The binder covers a surface made almost entirely of β-strands, where acidic and basic side chains lie alongside a few small or hydrophobic ones. The surface belongs to a DUF4139 domain-containing protein from Candidatus Hydrogenedentes bacterium ADurb.Bin179, and the binder is an antibody Fv.

The target sequence, possibly a single domain of that protein: MRLTLGKAFDVVGDRTQDDYKALGPNSHESAFTIVVRNRKDTAIKVDVVEPMPGDWTVLEESSPHVKKDARTAIFTLDVPADGEVKLSYRVRVKS

The starting Fv: VH: EVQLVQSGAEVKKPGASVKVSCKASGYTFSSFSMYWVRQAPGQGLEWIGEIHPRIGYTNFNEKFKSRATLTVDTSTSTAYLELSSLRSEDTAVYYCARLFADHYWGQGTLVTVSS VL: DIQMTQSPSSLSASVGDRVTITCKASQNVYESFAWFQQKPGKAPKGLIRSASELLSGVPSRFSGSGSGTDFTLTISSLQPEDFATYYCQQDREISYTFGQGTKVEIK

Predicted starting complex, target first:
Amino acid sequence: MRLTLGKAFDVVGDRTQDDYKALGPNSHESAFTIVVRNRKDTAIKVDVVEPMPGDWTVLEESSPHVKKDARTAIFTLDVPADGEVKLSYRVRVKS
Amino acid sequence: EVQLVQSGAEVKKPGASVKVSCKASGYTFSSFSMYWVRQAPGQGLEWIGEIHPRIGYTNFNEKFKSRATLTVDTSTSTAYLELSSLRSEDTAVYYCARLFADHYWGQGTLVTVSS
Amino acid sequence: DIQMTQSPSSLSASVGDRVTITCKASQNVYESFAWFQQKPGKAPKGLIRSASELLSGVPSRFSGSGSGTDFTLTISSLQPEDFATYYCQQDREISYTFGQGTKVEIK
């Protein structure tokens, strides 16, 4: 996981894997929660850049993603001043 | 405000089919799976299956797989459970639920199967 | 299917008591585990996801612990509105099975 800080300073990300399910020898699902905290006194937009291996499909997401390329999804979050936002998603990967 | 509003109670005879609807509002419908759960009178909760609206992928409790069909209509943000070949033991309250991140449940739909 | 067994089946307690409900899975479900509350005539309500993460709007007197096969829901100071049936559920493997429920009665 990688947090892009191009638009934000004093931003802290905390990434947790919530779940993992093996579906077969070359297929699995993973779920993650990313908490993004904004320590600035102004609201910011944060791009959460998530690496995605293999053939991936986001099954569930608390905020929309865009497919940057075959190995990358980007979730753009609006984080209030001195606040935080949680991003949760579930992805299926076939390799 | 997230809401899941289900269709009204149904009375069916054995061998018939029932189709229960669940209209979602207050969130991006395609971004979350919809679960279906039932509860027979005086009994516990039983998971029936799930559908992923964006891609239409489904998973089922094997017990129901041959008789249950899950569909969605994304234009109306509505999920459907159809259960065929009804038996008296299918009498239950049927719930739709969104159980990712925060949890939301429909109000339930009583389906009574009696001759 | 993974069997989920709750203990006790029912209990009676006073306001202010610490209440503990346990749930045992027949196989390792890691942290793919949730607790639900259901009051008579109402839909269930989620309390805890991922074994220990409290859902939004759930009072802090509720807590969950455990991983693998042994899980516990604790209510640190029972309140009158906590009269309900509590269900555990695993969502590691299909079918996502529920425990049989634990009825909590307030004296």
């Amino acid at each position: 996981m990688r947090l892009t800080l191009g638009k934000a300073f004093d931003v802290v990300g905390d990434r947790t894997q919530d779940d993992y399910k093996a579906l077969g020898p070359n297929s699995h699902e993973s779920a993650f929660t990313i908490v993004v905290r904004n320590r600035k006194d102004t609201a910011i937009k944060v791009d959460v850049v998530e690496p995605m291996p293999g053939d991936w499909t986001v099954l569930e997401e608390s905020s929309p993603h865009v497919k940057k390329d075959a190995r990358t999804a980007i979730f753009t979050l609006d984080v209030p001043a001195d606040g935080e936002v949680k991003l949760s998603y579930r992805v299926r990967v076939k390799s | 405000e997230v809401q899941l509003v289900q269709s009204g109670a149904e009375v069916k005879k054995p061998g018939a089919s029932v189709k229960v609807s669940c209209k979602a509002s207050g969130y991006t419908f395609s971004s979350f799976s919809m679960y279906w759960v039932r509860q027979a009178p005086g009994q516990g909760l039983e998971w029936i299956g799930e559908i992923h609206p964006r891609i239409g992928y489904t998973n089922f409790n094997e017990k129901f797989k041959s008789r249950a069909t899950l569909t969605v209509d994304t234009s109306t943000s509505t999920a459907y459970l159809e259960l065929s070949s009804l038996r008296s033991e299918d009498t239950a309250v049927y719930y739709c639920a969104r159980l990712f991140a925060d949890h939301y449940w429909g109000q339930g739909t009583l389906v009574t199967v009696s001759s | 299917d993974i069997q989920m067994t709750q203990s006790p089946s029912s209990l009676s307690a006073s306001v202010g008591d610490r209440v503990t409900i346990t749930c045992k899975a027949s196989q390792n479900v890691y942290e793919s585990f949730a607790w639900f509350q259901q009051k008579p005539g109402k839909a269930p309500k989620g309390l805890i996801r991922s074994a220990s993460e409290l859902l939004s709007g759930v009072p802090s007197r509720f807590s969950g612990s455990g991983s693998g096969t042994d899980f516990t829901l604790t209510i640190s100071s029972l309140q009158p509105e906590d009269f309900a049936t509590y269900y555990c559920q695993q969502d590691r493997e299909i079918s996502y099975t529920f425990g049989q429920g634990t009825k909590v009665e307030i004296k």

H: and L: mark heavy- and light-chain residues, and target residues have no prefix. Numbering is sequential along each chain and follows no antibody scheme. All structures here are computed, and the binding effects are predicted from them, not measured. Each variant is built on and compared with the incumbent, the best design so far.

## Variant 1: L:I94E

This edit puts a glutamate in CDR-L3, replacing an isoleucine that has no consistent contact with the target. It is expected to hurt, so the starting design remains the incumbent. The variant cannot be placed reliably on the target, and no lost contact explains the result.

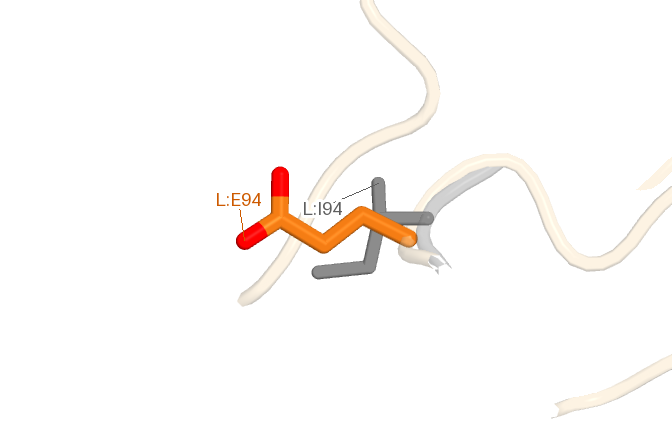
L:I94E overlaid on the incumbent's pose, with the old side chain gray and the new one orange; target residues, blue in close-ups, are too distant to be drawn here. Each close-up shows one of several predicted models, with close polar atoms joined by dashes; the description keeps to bonds found in a majority of the models.

## Variant 2: H:I55Y

In CDR-H2, an isoleucine resting against T57 becomes tyrosine. The edit is predicted to be helpful, and this variant becomes the incumbent.

H:Y55 keeps the T57 contact, extends to L59 and hydrogen-bonds to the backbone of V58. Tyrosine probably suits this strand because it offers both a flat ring to cover side chains and a polar group to meet exposed backbone.

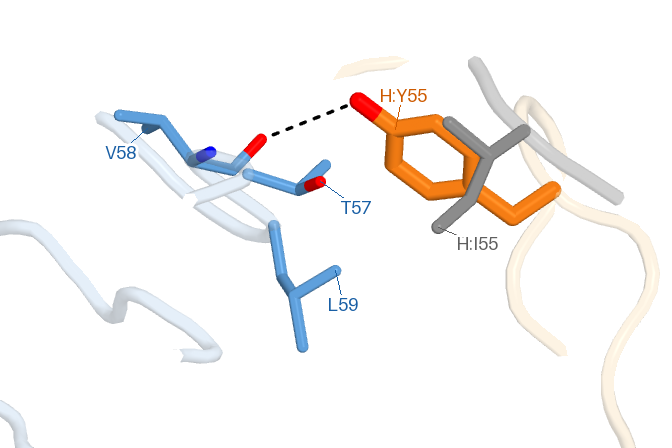
H:I55Y with target residues T57, V58 and L59.

## Variant 3: H:F100L

Leucine replaces the CDR-H3 phenylalanine that nestles among A31, E60, S88, Y89 and R90. This is expected to hurt badly and is not kept. No dependable binding geometry emerges. Leucine is hydrophobic too, but it is shorter and branched, and likely cannot span the patch as a ring does.

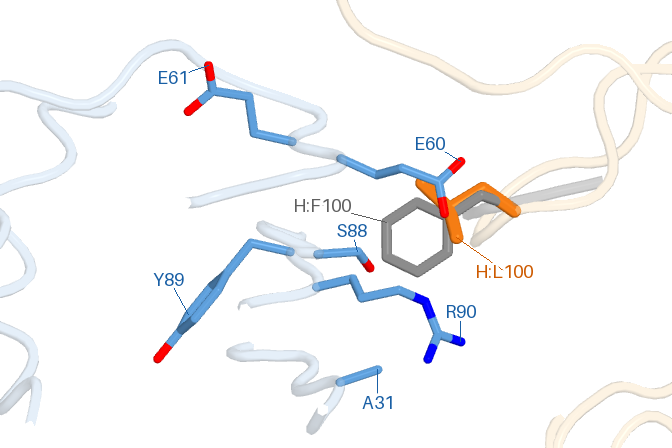
H:F100L overlaid on the incumbent's pose, with A31, E60, E61, S88, Y89 and R90.

## Variant 4: H:H52F

The CDR-H2 histidine lies against L59 and hydrogen-bonds to its backbone. Changing it to phenylalanine is predicted to be harmless but of no real benefit, so the incumbent keeps histidine.

The new ring contacts L59 and E60 but cannot make the backbone bond. Elsewhere, H:S33 gains a hydrogen bond to E60 and L:Y96 loses its bond to K21. The gains and losses seem to cancel.

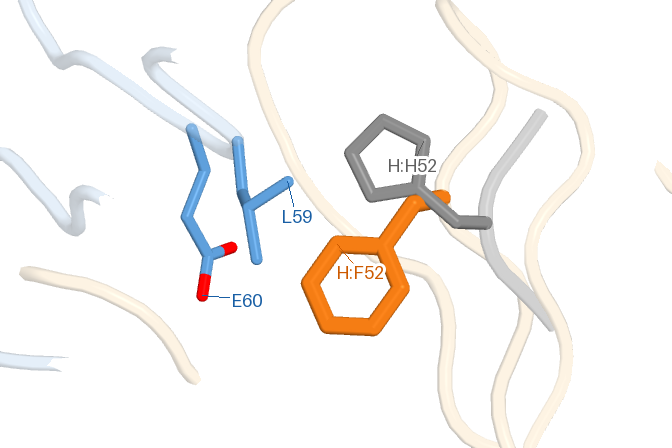
H:H52F with target residues L59 and E60.

## Variant 5: L:S32A

Alanine removes the hydroxyl of a CDR-L1 serine that hydrogen-bonds to D19. Predicted to be very harmful, the edit is dropped. The modelled complex is too uncertain to read, but a plausible cause is that the D19 carboxylate loses its partner. A charged group is costly to cover without a hydrogen bond in return.

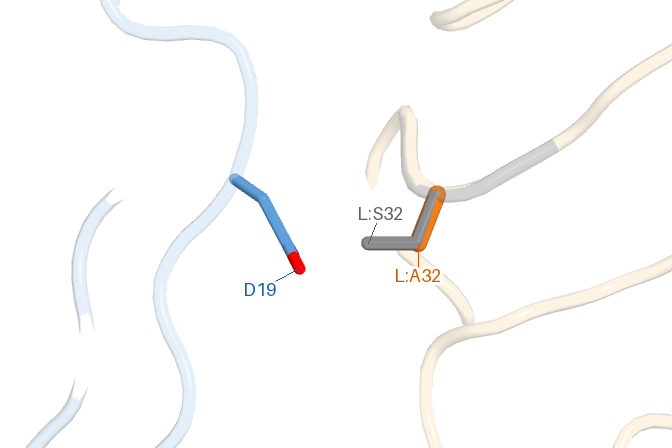
L:S32A overlaid on the incumbent's pose, beside D19.

## Variant 6: H:Y57R and L:S32N

Arginine replaces a CDR-H2 tyrosine that grazes the target's L59 and R92, while asparagine replaces the serine bonded to D19. Together they are expected to hurt severely, and neither is kept.

There is no trustworthy structure to inspect. The arginine might be repelled by the target's R92, and asparagine might be too long to reproduce the serine's bond. This variant cannot assign the loss to either edit.

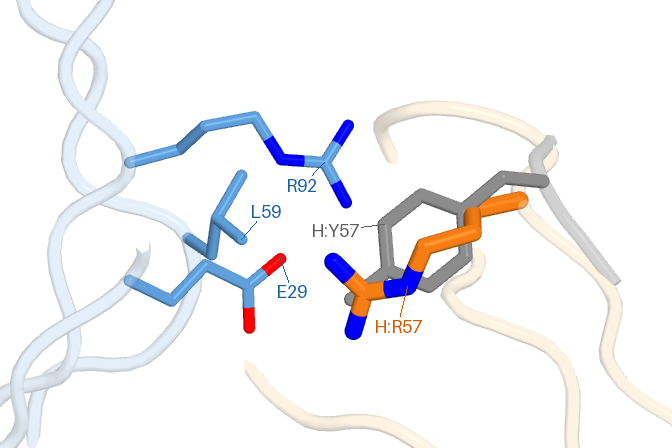
H:Y57R overlaid on the incumbent's pose, with target residues E29, L59 and R92.

## Variant 7: H:R54Y

This edit swaps tyrosine for a CDR-H2 arginine that only brushes V58, L59 and E61 in the incumbent. It is predicted to be strongly harmful, so the arginine stays.

The variant finds no convincing placement, and such light contacts hardly explain the loss. However, H:R54 forms a salt bridge with E61 in the starting model, which suggests that its charge matters near this acidic stretch.

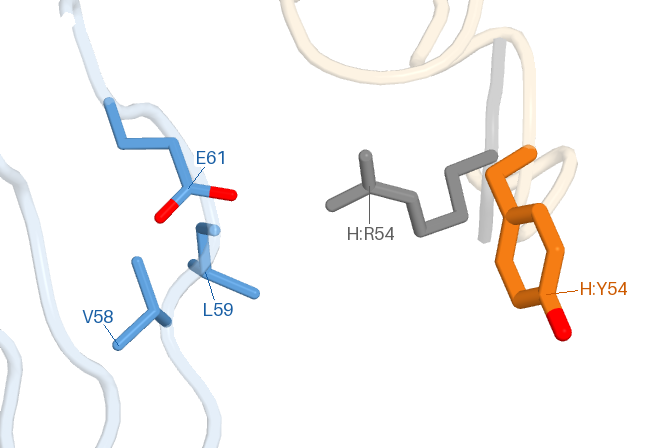
H:R54Y overlaid on the incumbent's pose, with V58, L59 and E61.

## Variant 8: H:F32Y

The edit adds a hydroxyl to the CDR-H1 phenylalanine that leans on E61. It is expected to hurt a great deal and is set aside. The new contacts cannot be established. Perhaps the hydroxyl lacks room or a hydrogen-bond partner where the ring tip sits.

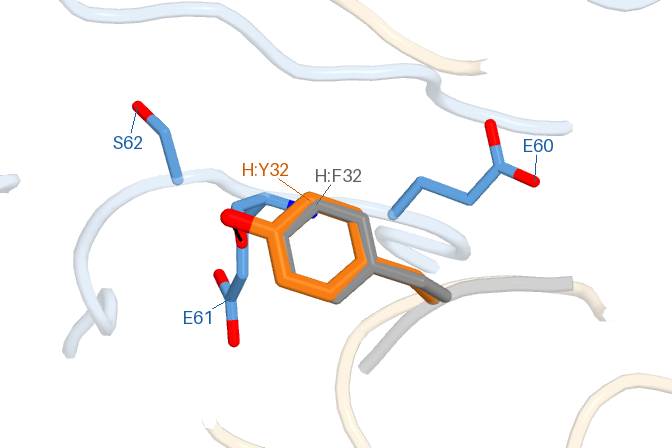
H:F32Y with target residues E60, E61 and S62.

## Variant 9: H:Y55W

Tryptophan takes the place of the tyrosine that covers T57 and L59 and bonds to the V58 backbone. The swap is predicted to be highly harmful, and H:Y55 is retained. Modelling gives no reliable arrangement. Since both isoleucine and tyrosine are accommodated here, the fused rings may simply be too bulky, and they also lack tyrosine's hydroxyl.

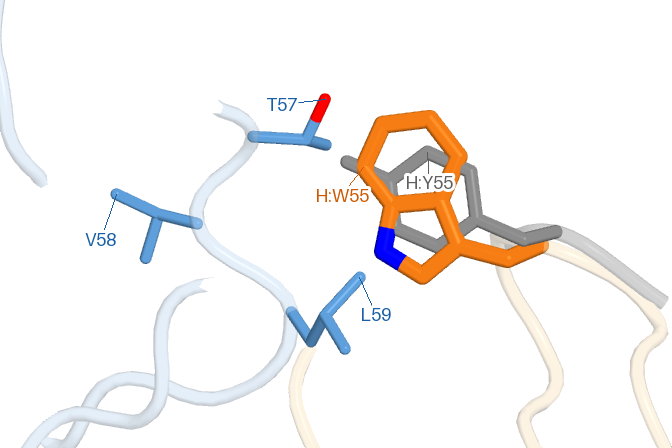
H:Y55W with target residues T57, V58 and L59.

## Variant 10: H:S33G

Glycine replaces a CDR-H1 serine whose backbone hydrogen-bonds to E60. This is expected to hurt substantially, leaving the incumbent unchanged.

How the variant would sit on the target is unresolved. Glycine could in principle make the same backbone bond, so the cost may come from a more flexible loop or from the gap left by the missing side chain.

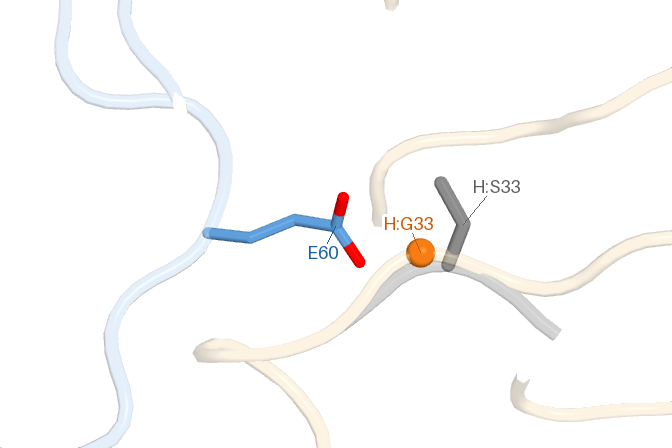
H:S33G with target residue E60.

## Variant 11: H:H52Y

The histidine that touches L59 and bonds to its backbone now becomes tyrosine. The edit is expected to help greatly, and it joins H:I55Y in the new incumbent.

H:Y52 lies against L59, E60 and R90. Elsewhere, H:S33 gains a hydrogen bond to E60, L:E53 forms a salt bridge with K86, and the backbone of L:R92 bonds to K21. The hydrogen bonds from H:Y55 to the V58 backbone and from L:Y96 to K21 disappear.

Phenylalanine makes little difference in the same background, so the comparison points to the hydroxyl. It may supply the reach to R90 and settle the Fv in a position that also benefits the light chain.

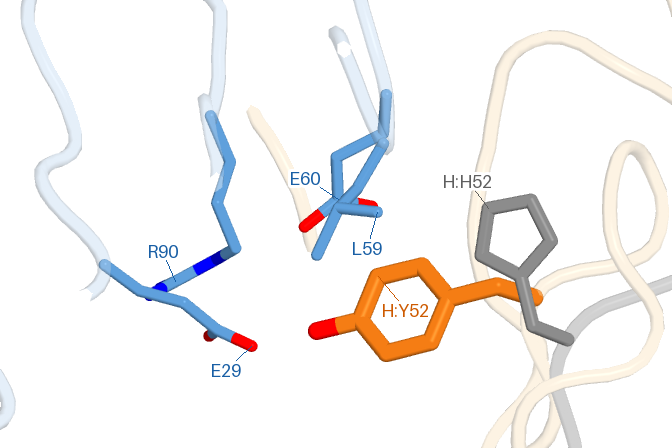
H:H52Y with target residues E29, L59, E60 and R90.

## Variant 12: H:S33A and L:R92G

Alanine replaces H:S33, which now bonds to E60 through both backbone and side chain. Glycine replaces L:R92 in CDR-L3, which forms a salt bridge with D19, bonds to the Y20 backbone and uses its own backbone to bond to K21. The pair is predicted to be helpful, and both edits enter the incumbent.

H:A33 keeps the backbone bond and sits against E60. L:G92 only skims D19, Y20 and K21, while L:S50 gains a hydrogen bond to D18.

The contacts alone do not explain a gain after so much polar bonding is lost. Possibly the arginine's bonds fail to repay the cost of immobilizing and desolvating it. Neither edit is tested alone, so neither can take the credit.

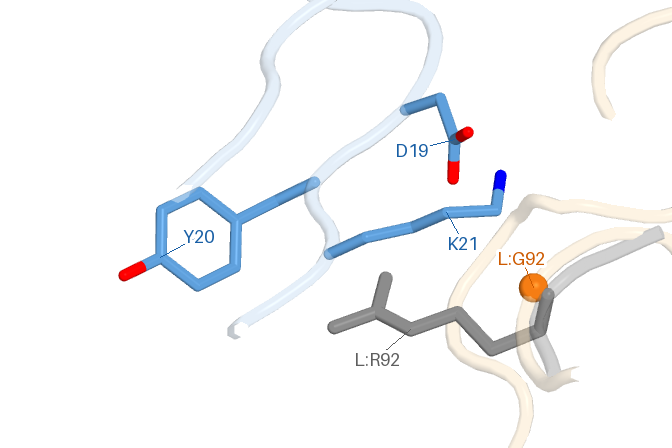
L:R92G with target residues D19, Y20 and K21.

## Variant 13: H:F100L

Leucine is tried in the updated incumbent, where H:F100 still contacts A31, E60, S88, Y89 and R90. Again it is predicted to be very harmful and is discarded. The complex has no well-defined geometry, which suggests that the intervening edits have not relieved the need for this ring.

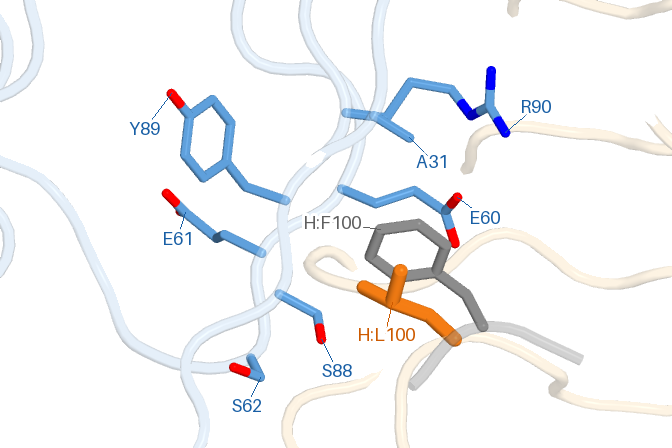
H:F100L with target residues A31, E60, E61, S62, S88, Y89 and R90.

## Variant 14: H:F32Y and H:F100L

Tyrosine replaces H:F32, now resting on E61 and S62, and leucine replaces H:F100 amid A31, E60 and S88 to R90. The combination is expected to hurt heavily, so the incumbent stands. No credible placement results. H:F100L alone brings a large loss in this background, and nothing suggests that the tyrosine compensates.

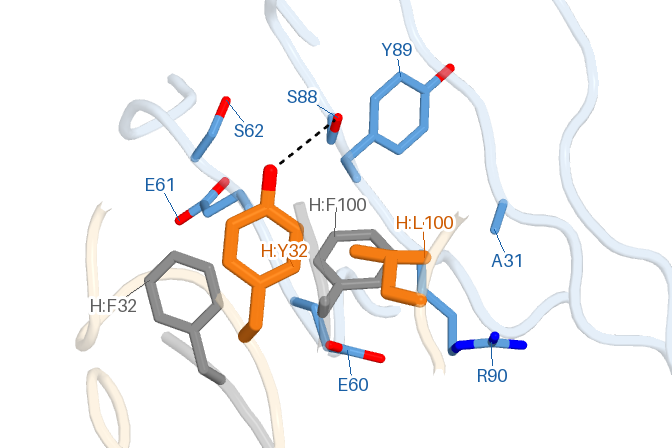
H:F100L and H:F32Y with target residues A31, E60, E61, S62, S88, Y89 and R90.

## Variant 15: H:A101G

This edit removes the methyl group of a CDR-H3 alanine in glancing contact with S62 and S88. It is predicted to be severely harmful and is not carried forward. The resulting interface is uncertain, and the old contacts seem too slight to explain the loss. Glycine may loosen the loop that positions the neighbouring H:F100.

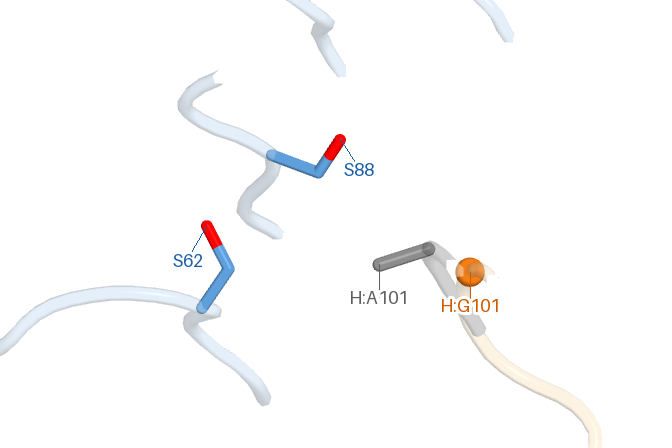
H:A101G with target residues S62 and S88.

## Variant 16: H:F32Y

The phenylalanine lying against E61 and S62 becomes tyrosine, this time as the only edit to the current incumbent. It is expected to hurt badly, and phenylalanine stays.

Here the model is clear enough to read, and H:Y32 makes only faint contact with E60, E61 and S62. That fits the idea that accommodating the hydroxyl pulls the ring out of close packing.

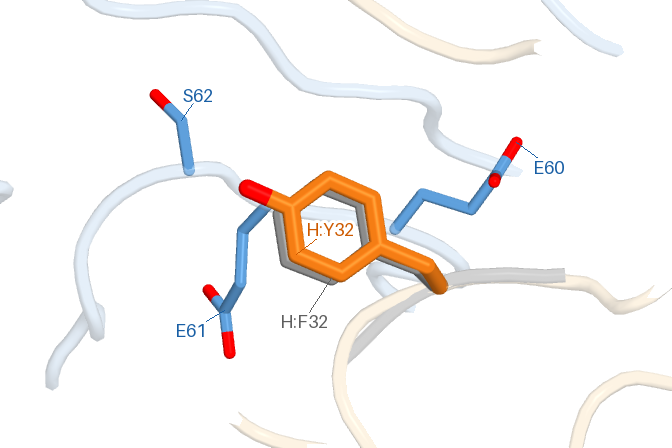
H:F32Y with target residues E60, E61 and S62.

## The resulting design and what the target wants

The best design overall is variant 12, which carries H:S33A, H:H52Y, H:I55Y and L:R92G. It is predicted to bind far better than the starting Fv, and its interface is modelled with confidence.

Its sequence: VH: EVQLVQSGAEVKKPGASVKVSCKASGYTFSSFAMYWVRQAPGQGLEWIGEIYPRYGYTNFNEKFKSRATLTVDTSTSTAYLELSSLRSEDTAVYYCARLFADHYWGQGTLVTVSS VL: DIQMTQSPSSLSASVGDRVTITCKASQNVYESFAWFQQKPGKAPKGLIRSASELLSGVPSRFSGSGSGTDFTLTISSLQPEDFATYYCQQDGEISYTFGQGTKVEIK

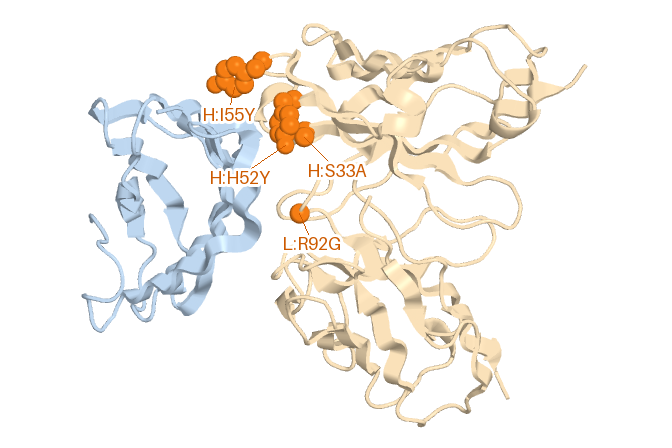
The whole final complex, with the target pale blue, the binder pale orange and the side chains that differ from the start shown as orange spheres.

The predictions favor closely fitted heavy-chain aromatics over the T57 to S62 stretch and the strand around R90. They prefer phenylalanine to leucine at H:100 and phenylalanine to tyrosine at H:32. Tyrosine is favored at H:52, where it reaches L59, E60 and R90, and at H:55, where it covers T57 and L59.

Around these rings, the models favor polar partners for the target's acids: arginine at H:54 for E61 and serine at L:32 for D19. Alanine at H:33 and glycine at L:92 are supported only as a pair. The final model also has salt bridges from L:R49 to D18 and from L:E53 to K86, plus a backbone bond between H:S31 and E61, though no variant tests them.

The predictions argue against glycine at H:33 or H:101, tryptophan at H:55, glutamate at L:94, and H:Y57R combined with L:S32N. They also favor keeping H:R54 and H:A101 even when their contacts look slight, and choosing each aromatic for its exact site, since a single hydroxyl is expected to help greatly at H:52 and to hurt greatly at H:32.